Scientist: The nanobody covers a leucine-rich helix near the C-terminus of a cyanobacterial (Cyanophyceae) acyl carrier protein, along with nearby loops and part of the tail.

The target is: MTQIQTTSSFTTESIQAWFIAQIAEQTSIDPEDIDVNDRFDNFGLNSARAMLIASRAEKMLGFQLSPSWLWHYPTIAGLSQRLAEEAQQLEADLLQTLDHRNPSPSPQRNRNQINS

The starting nanobody is: QVQLQESGGGLVQAGGSLRLSCAASGRTFSIGAMGWFRQAPGKEREFVAAIILASGRTYDADSVKGRFAISRDNAKNTVYLQMNSLKPEDTAVYYCAAALVIPLRSGYETELYWGQGTQVTVSS

The two are predicted to dock like this:
């Protein structure tokens, strides 16, 4: 029986590739024609399809996406970089939570809040 | 809100292998990482291995590196600890743990949940 063990790191590049695939699926644009420096609102997504992509991103990354992030990061490249940084911070926080030898002064809370 | 159930413990001879399983149920979508800890009689509970569920990245304690491997079945809310080349010093109660990501209005917090434990006994 084959053990399924995925080892993947969320990088700006891997998240960009994922967004390209999602947008291509929802819009039928050729993936090779999707420019990561274009604004999201240039791809013709309606709000339902945009929300579907956001929901899928939350499931993949393991954290909620602030609705205001498109104001700050309106391109695939910019948002992907921001999401990679957040994914790395979450991994650090999870490892700290598992480390029972580092007493926490309070419940773990992310004080560097996502702008919303 | 999350329940963790370990299985696969037992008695094994030195040099042998066991595979522990930890099945999560309840609000499993909140789980961000899972890990294994162990506690021998008279000793403090110690870290063995962890996996970050979204990325699949794994971490091992030095005392078990190369002998134990944590993994996840993506089709199930289950993590495994493959234990090879077992030694009498590996005798302990093994505990599954889960770190949950609890959303807040701004950001998140993390919380740690424990299973009941499963006994592993390695005879010489």
């Amino acid at each position: 029986m084959t053990q399924i063990q995925t080892t993947s790191s969320f990088t700006t590049e891997s998240i960009q590739a994922w967004f390209i695939a999602q947008i291509a699926e929802q819009t039928s644009i050729d993936p090779e024609d999707i420019d990561v420096n274009d604004r999201f609102d240039n791809f013709g997504l309606n709000s339902a399809r945009a929300m579907l992509i956001a929901s899928r991103a939350e499931k993949m990354l393991g954290f909620q996406l602030s609705p205001s992030w498109l104001w700050h990061y309106p391109t695939i490249a910019g948002l992907s970089q921001r999401l990679a940084e957040e994914a790395q911070q979450l991994e650090a926080d999870l490892l700290q939570t598992l480390d029972h030898r580092n007493p926490s002064p309070s419940p773990q809370r992310n004080r560097n809040q996502i702008n919303s | 809100q999350v329940q963790l159930q370990e299985s696969g413990g037992g008695l094994v001879q030195a040099g042998g292998s066991l595979r522990l399983s930890c099945a999560a149920s309840g609000r499993t979508f909140s789980i961000g990482a899972m890990g294994w800890f162990r506690q021998a009689p008279g000793k403090e509970r110690e870290f063995v291995a962890a996996i970050i569920l979204a990325s699949g990245r794994t971490y091992d304690a030095d005392s078990v590196k190369g002998r134990f491997a944590i993994s996840r079945d993506n089709a199930k809310n289950t993590v495994y600890l493959q234990m090879n080349s077992l030694k009498p010093e590996d005798t302990a109660v093994y505990y599954c743990a889960a770190a949950l990501v609890i959303p807040l209005r701004s950001g998140y917090e993390t919380e740690l949940y424990w299973g009941q434990g499963t006994q592993v006994t390695v005879s010489s």

How do they meet?

Colleague: All the structures and outcomes here are computed, and none is measured. Numbering runs sequentially along each chain, with no antibody scheme. The binder's three CDR loops and framework F37 lie against the target from L90 to H100. CDR2 also reaches target S8 to F10, and CDR3 reaches target Q64 and R109.

Scientist: What does R57N in CDR2 do?

Colleague: It gives a better predicted binder and becomes the working design. Arginine has a hydrogen bond to target S9 and a salt bridge to E91. The shorter asparagine sits against E91, hydrogen-bonding to it and to the T7 backbone. The pose also shifts: binder S55 loses its bond to target S8, while CDR3 gains contacts with target R111 and N112, so the benefit may not all be local.

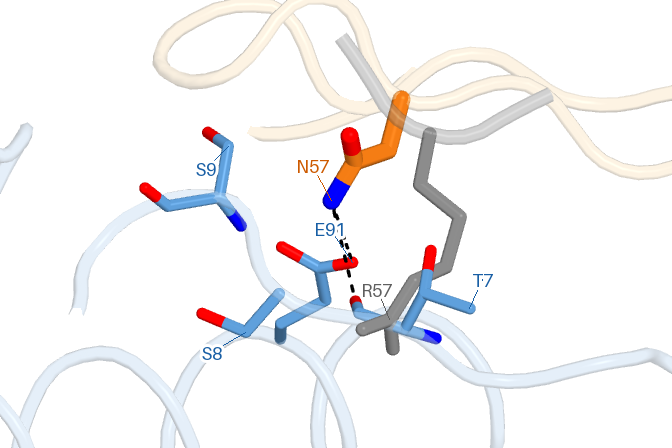
R57N, with the old side chain gray, the new one orange, and target T7, S8, S9 and E91 blue. These views use one predicted model apiece and draw its polar contacts as dashes; the text follows the consensus of the predictions, so the two can differ.

Scientist: And S106G in CDR3?

Colleague: Predicted binding is about the same, so serine stays. It only grazes target Q113 and I114. Glycine adds a backbone hydrogen bond with I114, to no evident benefit.

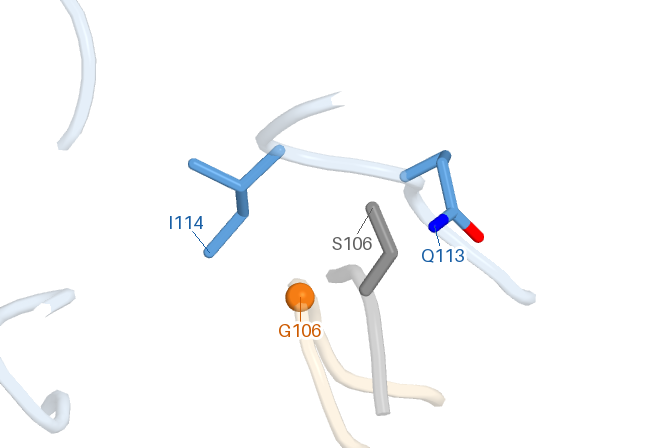
S106G beside target Q113 and I114.

Scientist: What about G32L/L104F, in CDR1 and CDR3?

Colleague: That design is far less likely to bind, by the model, and is dropped. Beforehand, binder G32 brushes target L94 and binder L104 rests on target R111. Afterward the nanobody cannot be placed reliably, so there are no contacts to explain the loss or single out either swap.

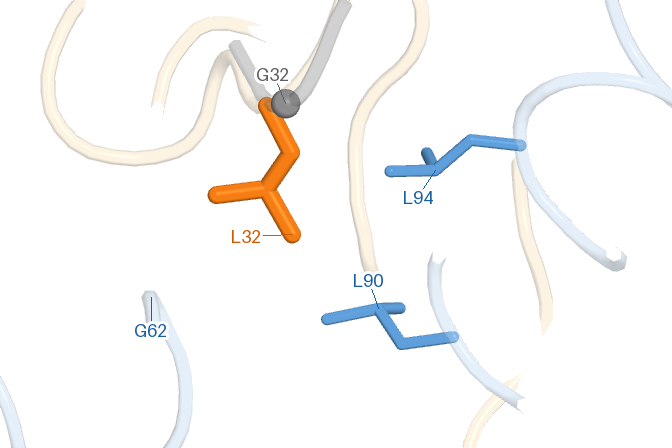
G32L near target G62, L90 and L94.

Scientist: How does T110S in CDR3 fare?

Colleague: Predicted binding is weaker, and threonine stays. Serine still touches target T97 and adds a backbone bond with target N110, but the hydrogen bond to T97 goes. Threonine's methyl group may help aim its hydroxyl.

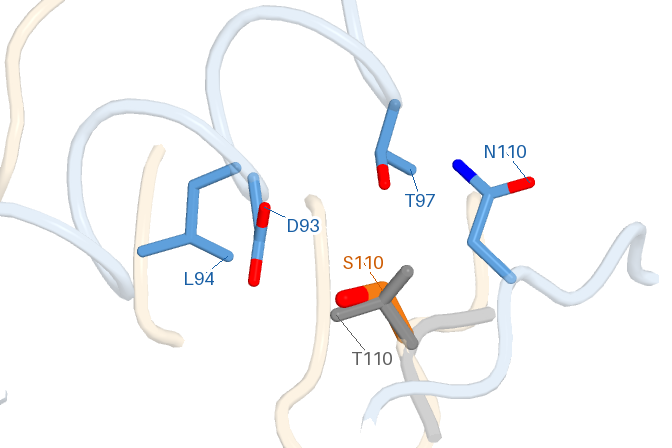
T110S with target D93, L94, T97 and N110.

Scientist: What happens with G32R/N57R?

Colleague: It is a poorer predicted binder and is set aside. Binder R32 reaches target G62 and L94, where glycine offers little. Binder R57 regains its salt bridge to target E91, but the bond to target T7 is lost, as is binder S55's bond to E91. Undoing the first step plausibly contributes, though G32R's share is unknown.

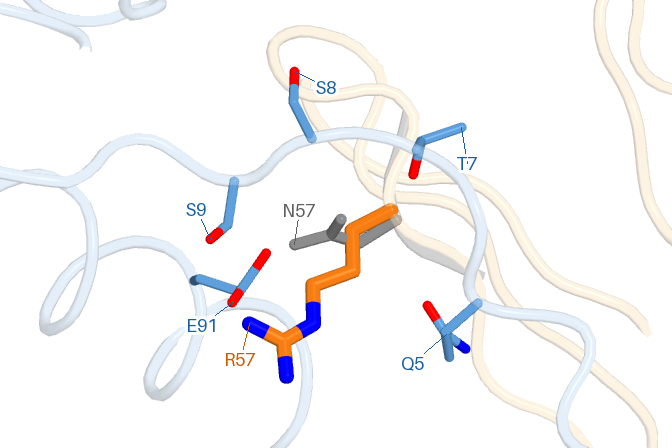
N57R with target Q5, T7, S8, S9 and E91.

Scientist: And S106L?

Colleague: The prediction hardly moves, so the swap is not kept. Like serine, leucine only skims the target's tail around Q113 and I114, apparently finding nowhere to bury itself.

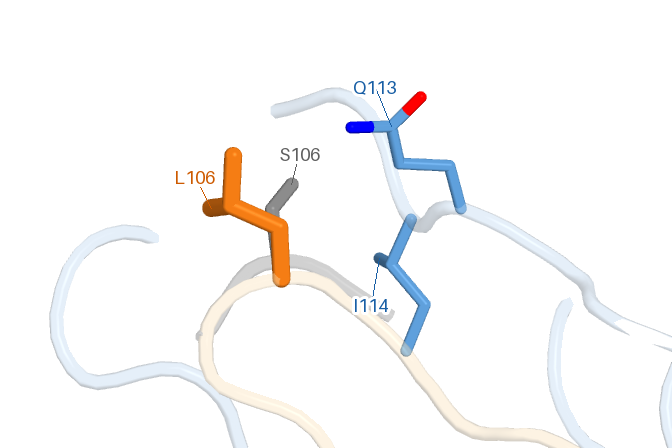
S106L beside target Q113 and I114.

Scientist: What does L112Y in CDR3 give?

Colleague: Weaker predicted binding, so leucine remains. Leucine lies against target T97, L98 and H100. Tyrosine gives up L98, reaches target P103 and Q108, and bonds backbone to backbone with Q108. The ring may fit less well beside the helix, though the contacts don't settle the cause.

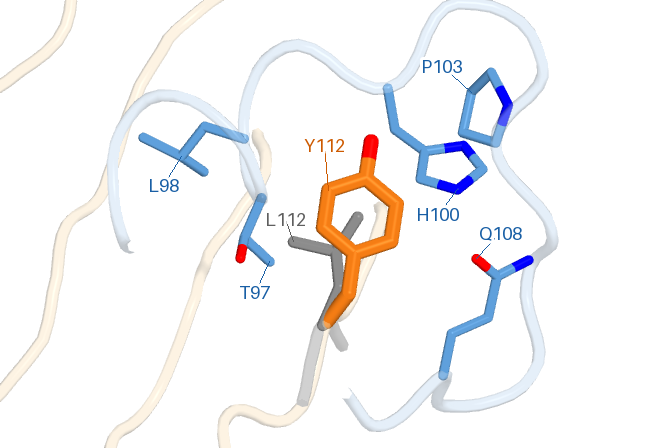
L112Y among target T97, L98, H100, P103 and Q108.

Scientist: How about A33I/T110L, in CDR1 and CDR3?

Colleague: It is a much poorer predicted binder and is discarded. Binder residue 33 extends from target L94 to L95 and L98, while residue 110 spreads onto target D93 and L94 but cannot hydrogen-bond to T97. Binder I52 and A99 each lose a leucine contact. Crowding and the missing hydroxyl could both matter.

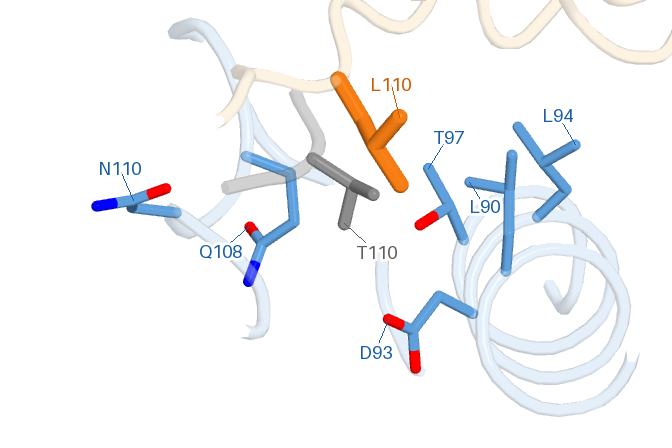
T110L with target L90, D93, L94, T97, Q108 and N110.

Scientist: And Y108S in CDR3?

Colleague: Predicted binding is far weaker, so tyrosine stays. It spans the target's helix and tail, touching L90, D93, N112 and I114 and hydrogen-bonding to D93 and N112. Serine holds no lasting contact, and the pose shifts. The ring probably supplies both a packing surface and the reach its hydroxyl needs.

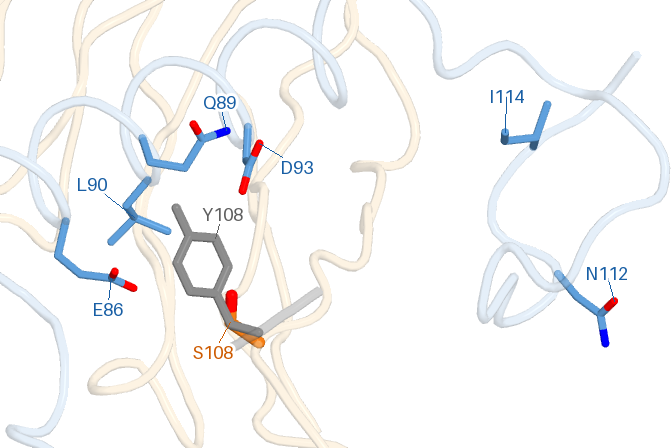
Y108S with target L90, D93, N112 and I114.

Scientist: What comes of T110F?

Colleague: The model makes it less likely to bind, and it is not kept. Phenylalanine covers target L90, D93, L94 and T97 but loses the T97 hydrogen bond, while binder A99 and V101 lose contacts with that helix. More hydrophobic surface seems a poor substitute for threonine's fit.

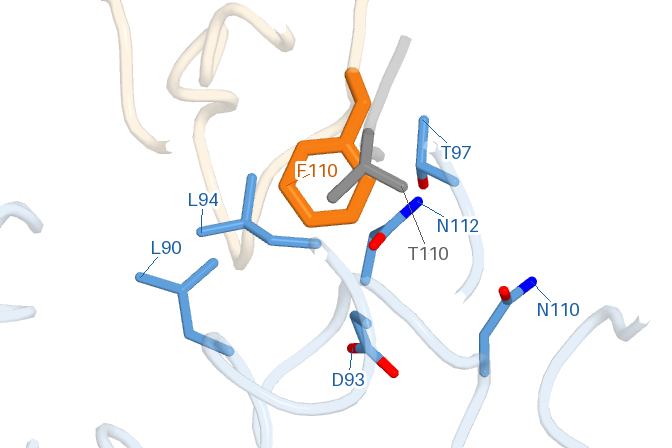
T110F against target L90, D93, L94 and T97.

Scientist: And Y113D, further along CDR3?

Colleague: Predicted binding is essentially unchanged, and the working design stands. Neither side chain steadily touches the target. Binder Y108 loses its packing and backbone bond with target N112, which suggests those contacts are dispensable.

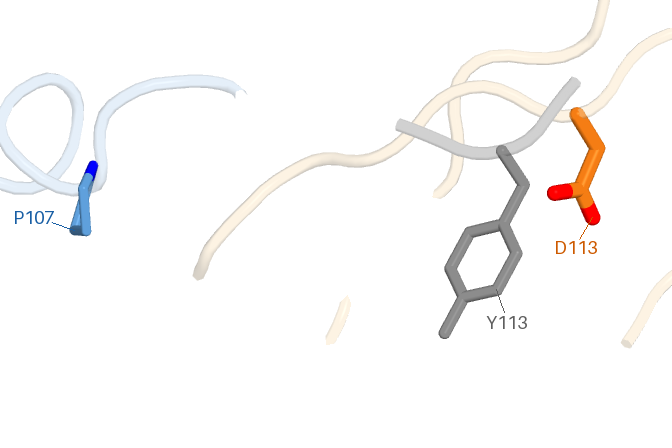
Y113D near target P107.

Scientist: What about S55N/T110M, in CDR2 and CDR3?

Colleague: By the model, it is much less likely to bind, so neither swap is kept. Like serine, binder N55 touches target F10 and hydrogen-bonds to E91. Methionine lies along target D93, L94 and T97 without threonine's hydrogen bond. That points toward T110M, though this step alone cannot separate the two.

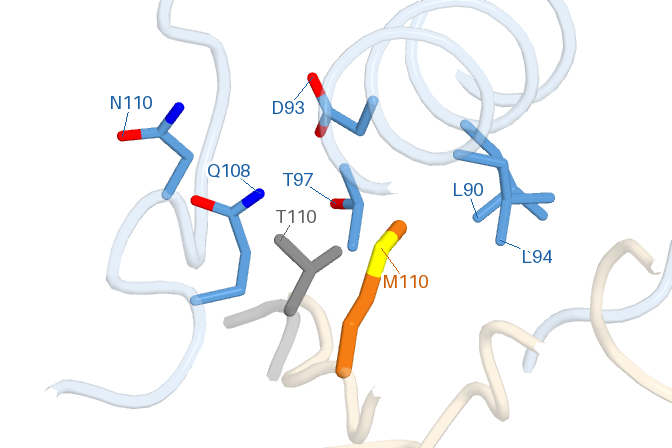
T110M with target L90, D93, L94 and T97.

Scientist: And S55N alone?

Colleague: It is about as likely to bind, by the model, and serine stays. The contacts with target F10 and E91 persist. The previous loss therefore probably comes from T110M, alone or in combination.

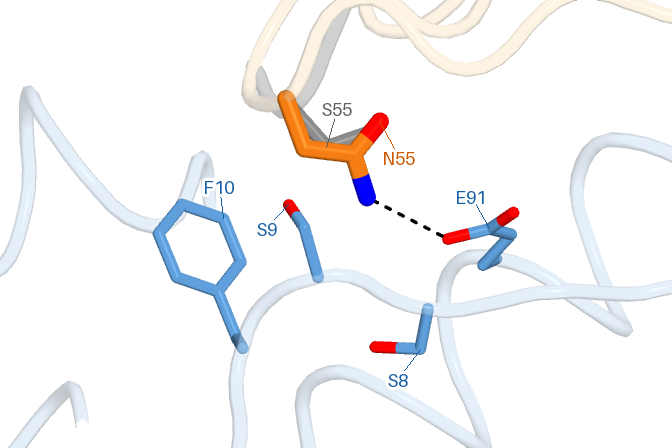
S55N beside target S8, S9, F10 and E91.

Scientist: How does M34V/L112S, in CDR1 and CDR3, fare?

Colleague: Predicted binding is stronger, and both swaps join R57N in the working design. Binder residue 34 only brushes target L98 either way. Binder S112 trades leucine's packing on target T97, L98 and H100 for a backbone bond with Q108. Binder Y59 and A99 also settle onto target E91 and L94, respectively. Neither swap is isolated, and L112Y makes the Q108 bond too, so that bond alone doesn't explain the gain.

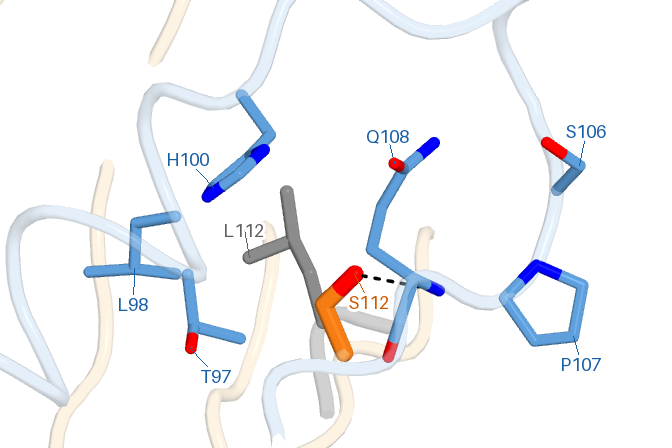
L112S with target T97, L98, H100 and Q108.

Scientist: What does S106G/E109R in CDR3 do?

Colleague: Predicted binding stays level, so the pair is not adopted. Binder E109's salt bridges to target R109 and R111 disappear, and neither new residue keeps a steady contact. Those charge pairs may be worth little because water competes for them.

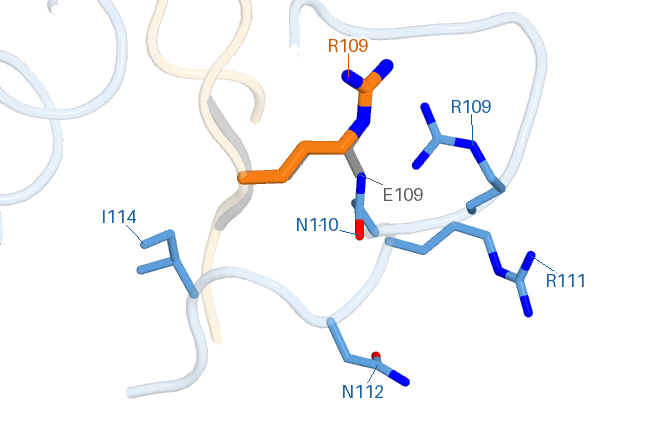
E109R near target R109, N110, R111 and N112.

Scientist: And A33L in CDR1?

Colleague: It makes a poorer predicted binder, so alanine stays. Alanine touches target L94, and leucine adds L95 and L98. But binder I52 loses target L95, as it does in the design carrying A33I, and binder N57 and Y59 stop packing against target E91. Bulk here may wedge CDR2 away from the helix.

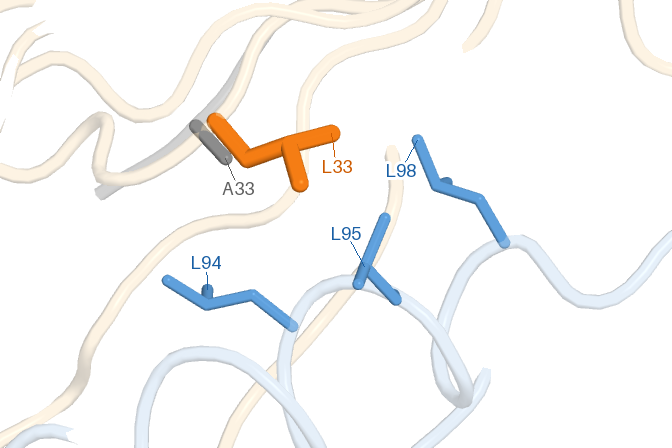
A33L against target L94, L95 and L98.

Scientist: Which design comes out best overall?

Colleague: The one carrying M34V/R57N/L112S. It is a better predicted binder than the start, with moderate confidence in its modelled interface.

Its sequence is: QVQLQESGGGLVQAGGSLRLSCAASGRTFSIGAVGWFRQAPGKEREFVAAIILASGNTYDADSVKGRFAISRDNAKNTVYLQMNSLKPEDTAVYYCAAALVIPLRSGYETESYWGQGTQVTVSS

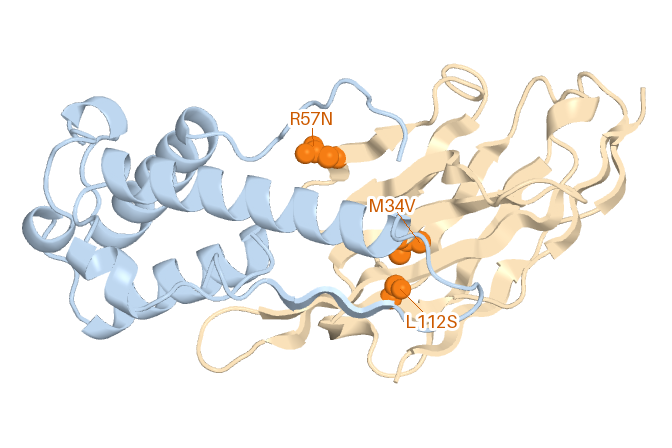
The final complex, with the target pale blue, the binder pale orange and the side chains that differ from the start as orange spheres.

Scientist: So what does this target want from a binder?

Colleague: The predictions favor a close fit along the target helix from L90 to L98, covering its leucines and hydrogen-bonding to its polar residues. On the binder, the clearest preferences are tyrosine at 108, against target L90 and D93, and threonine at 110, bonded to target T97. Asparagine does better than arginine at binder 57, facing target E91, and small alanine suits binder 33, over target L94. Binder I52, Y59, A99 and V101 complete the cover, though no swap tests them. Valine at 34 and serine at 112 are favored as a pair.

The predictions disfavor added bulk at binder 33 and 112, serine at 108, and every replacement tried at 110. Both designs that enlarge binder G32 also fare worse, though each carries another swap. The changes tried at binder 55, 106, 109 and 113 appear to matter little. A larger side chain that touches more of this helix often costs its neighbors their contacts, so the predictions favor preserving the fit of the whole patch.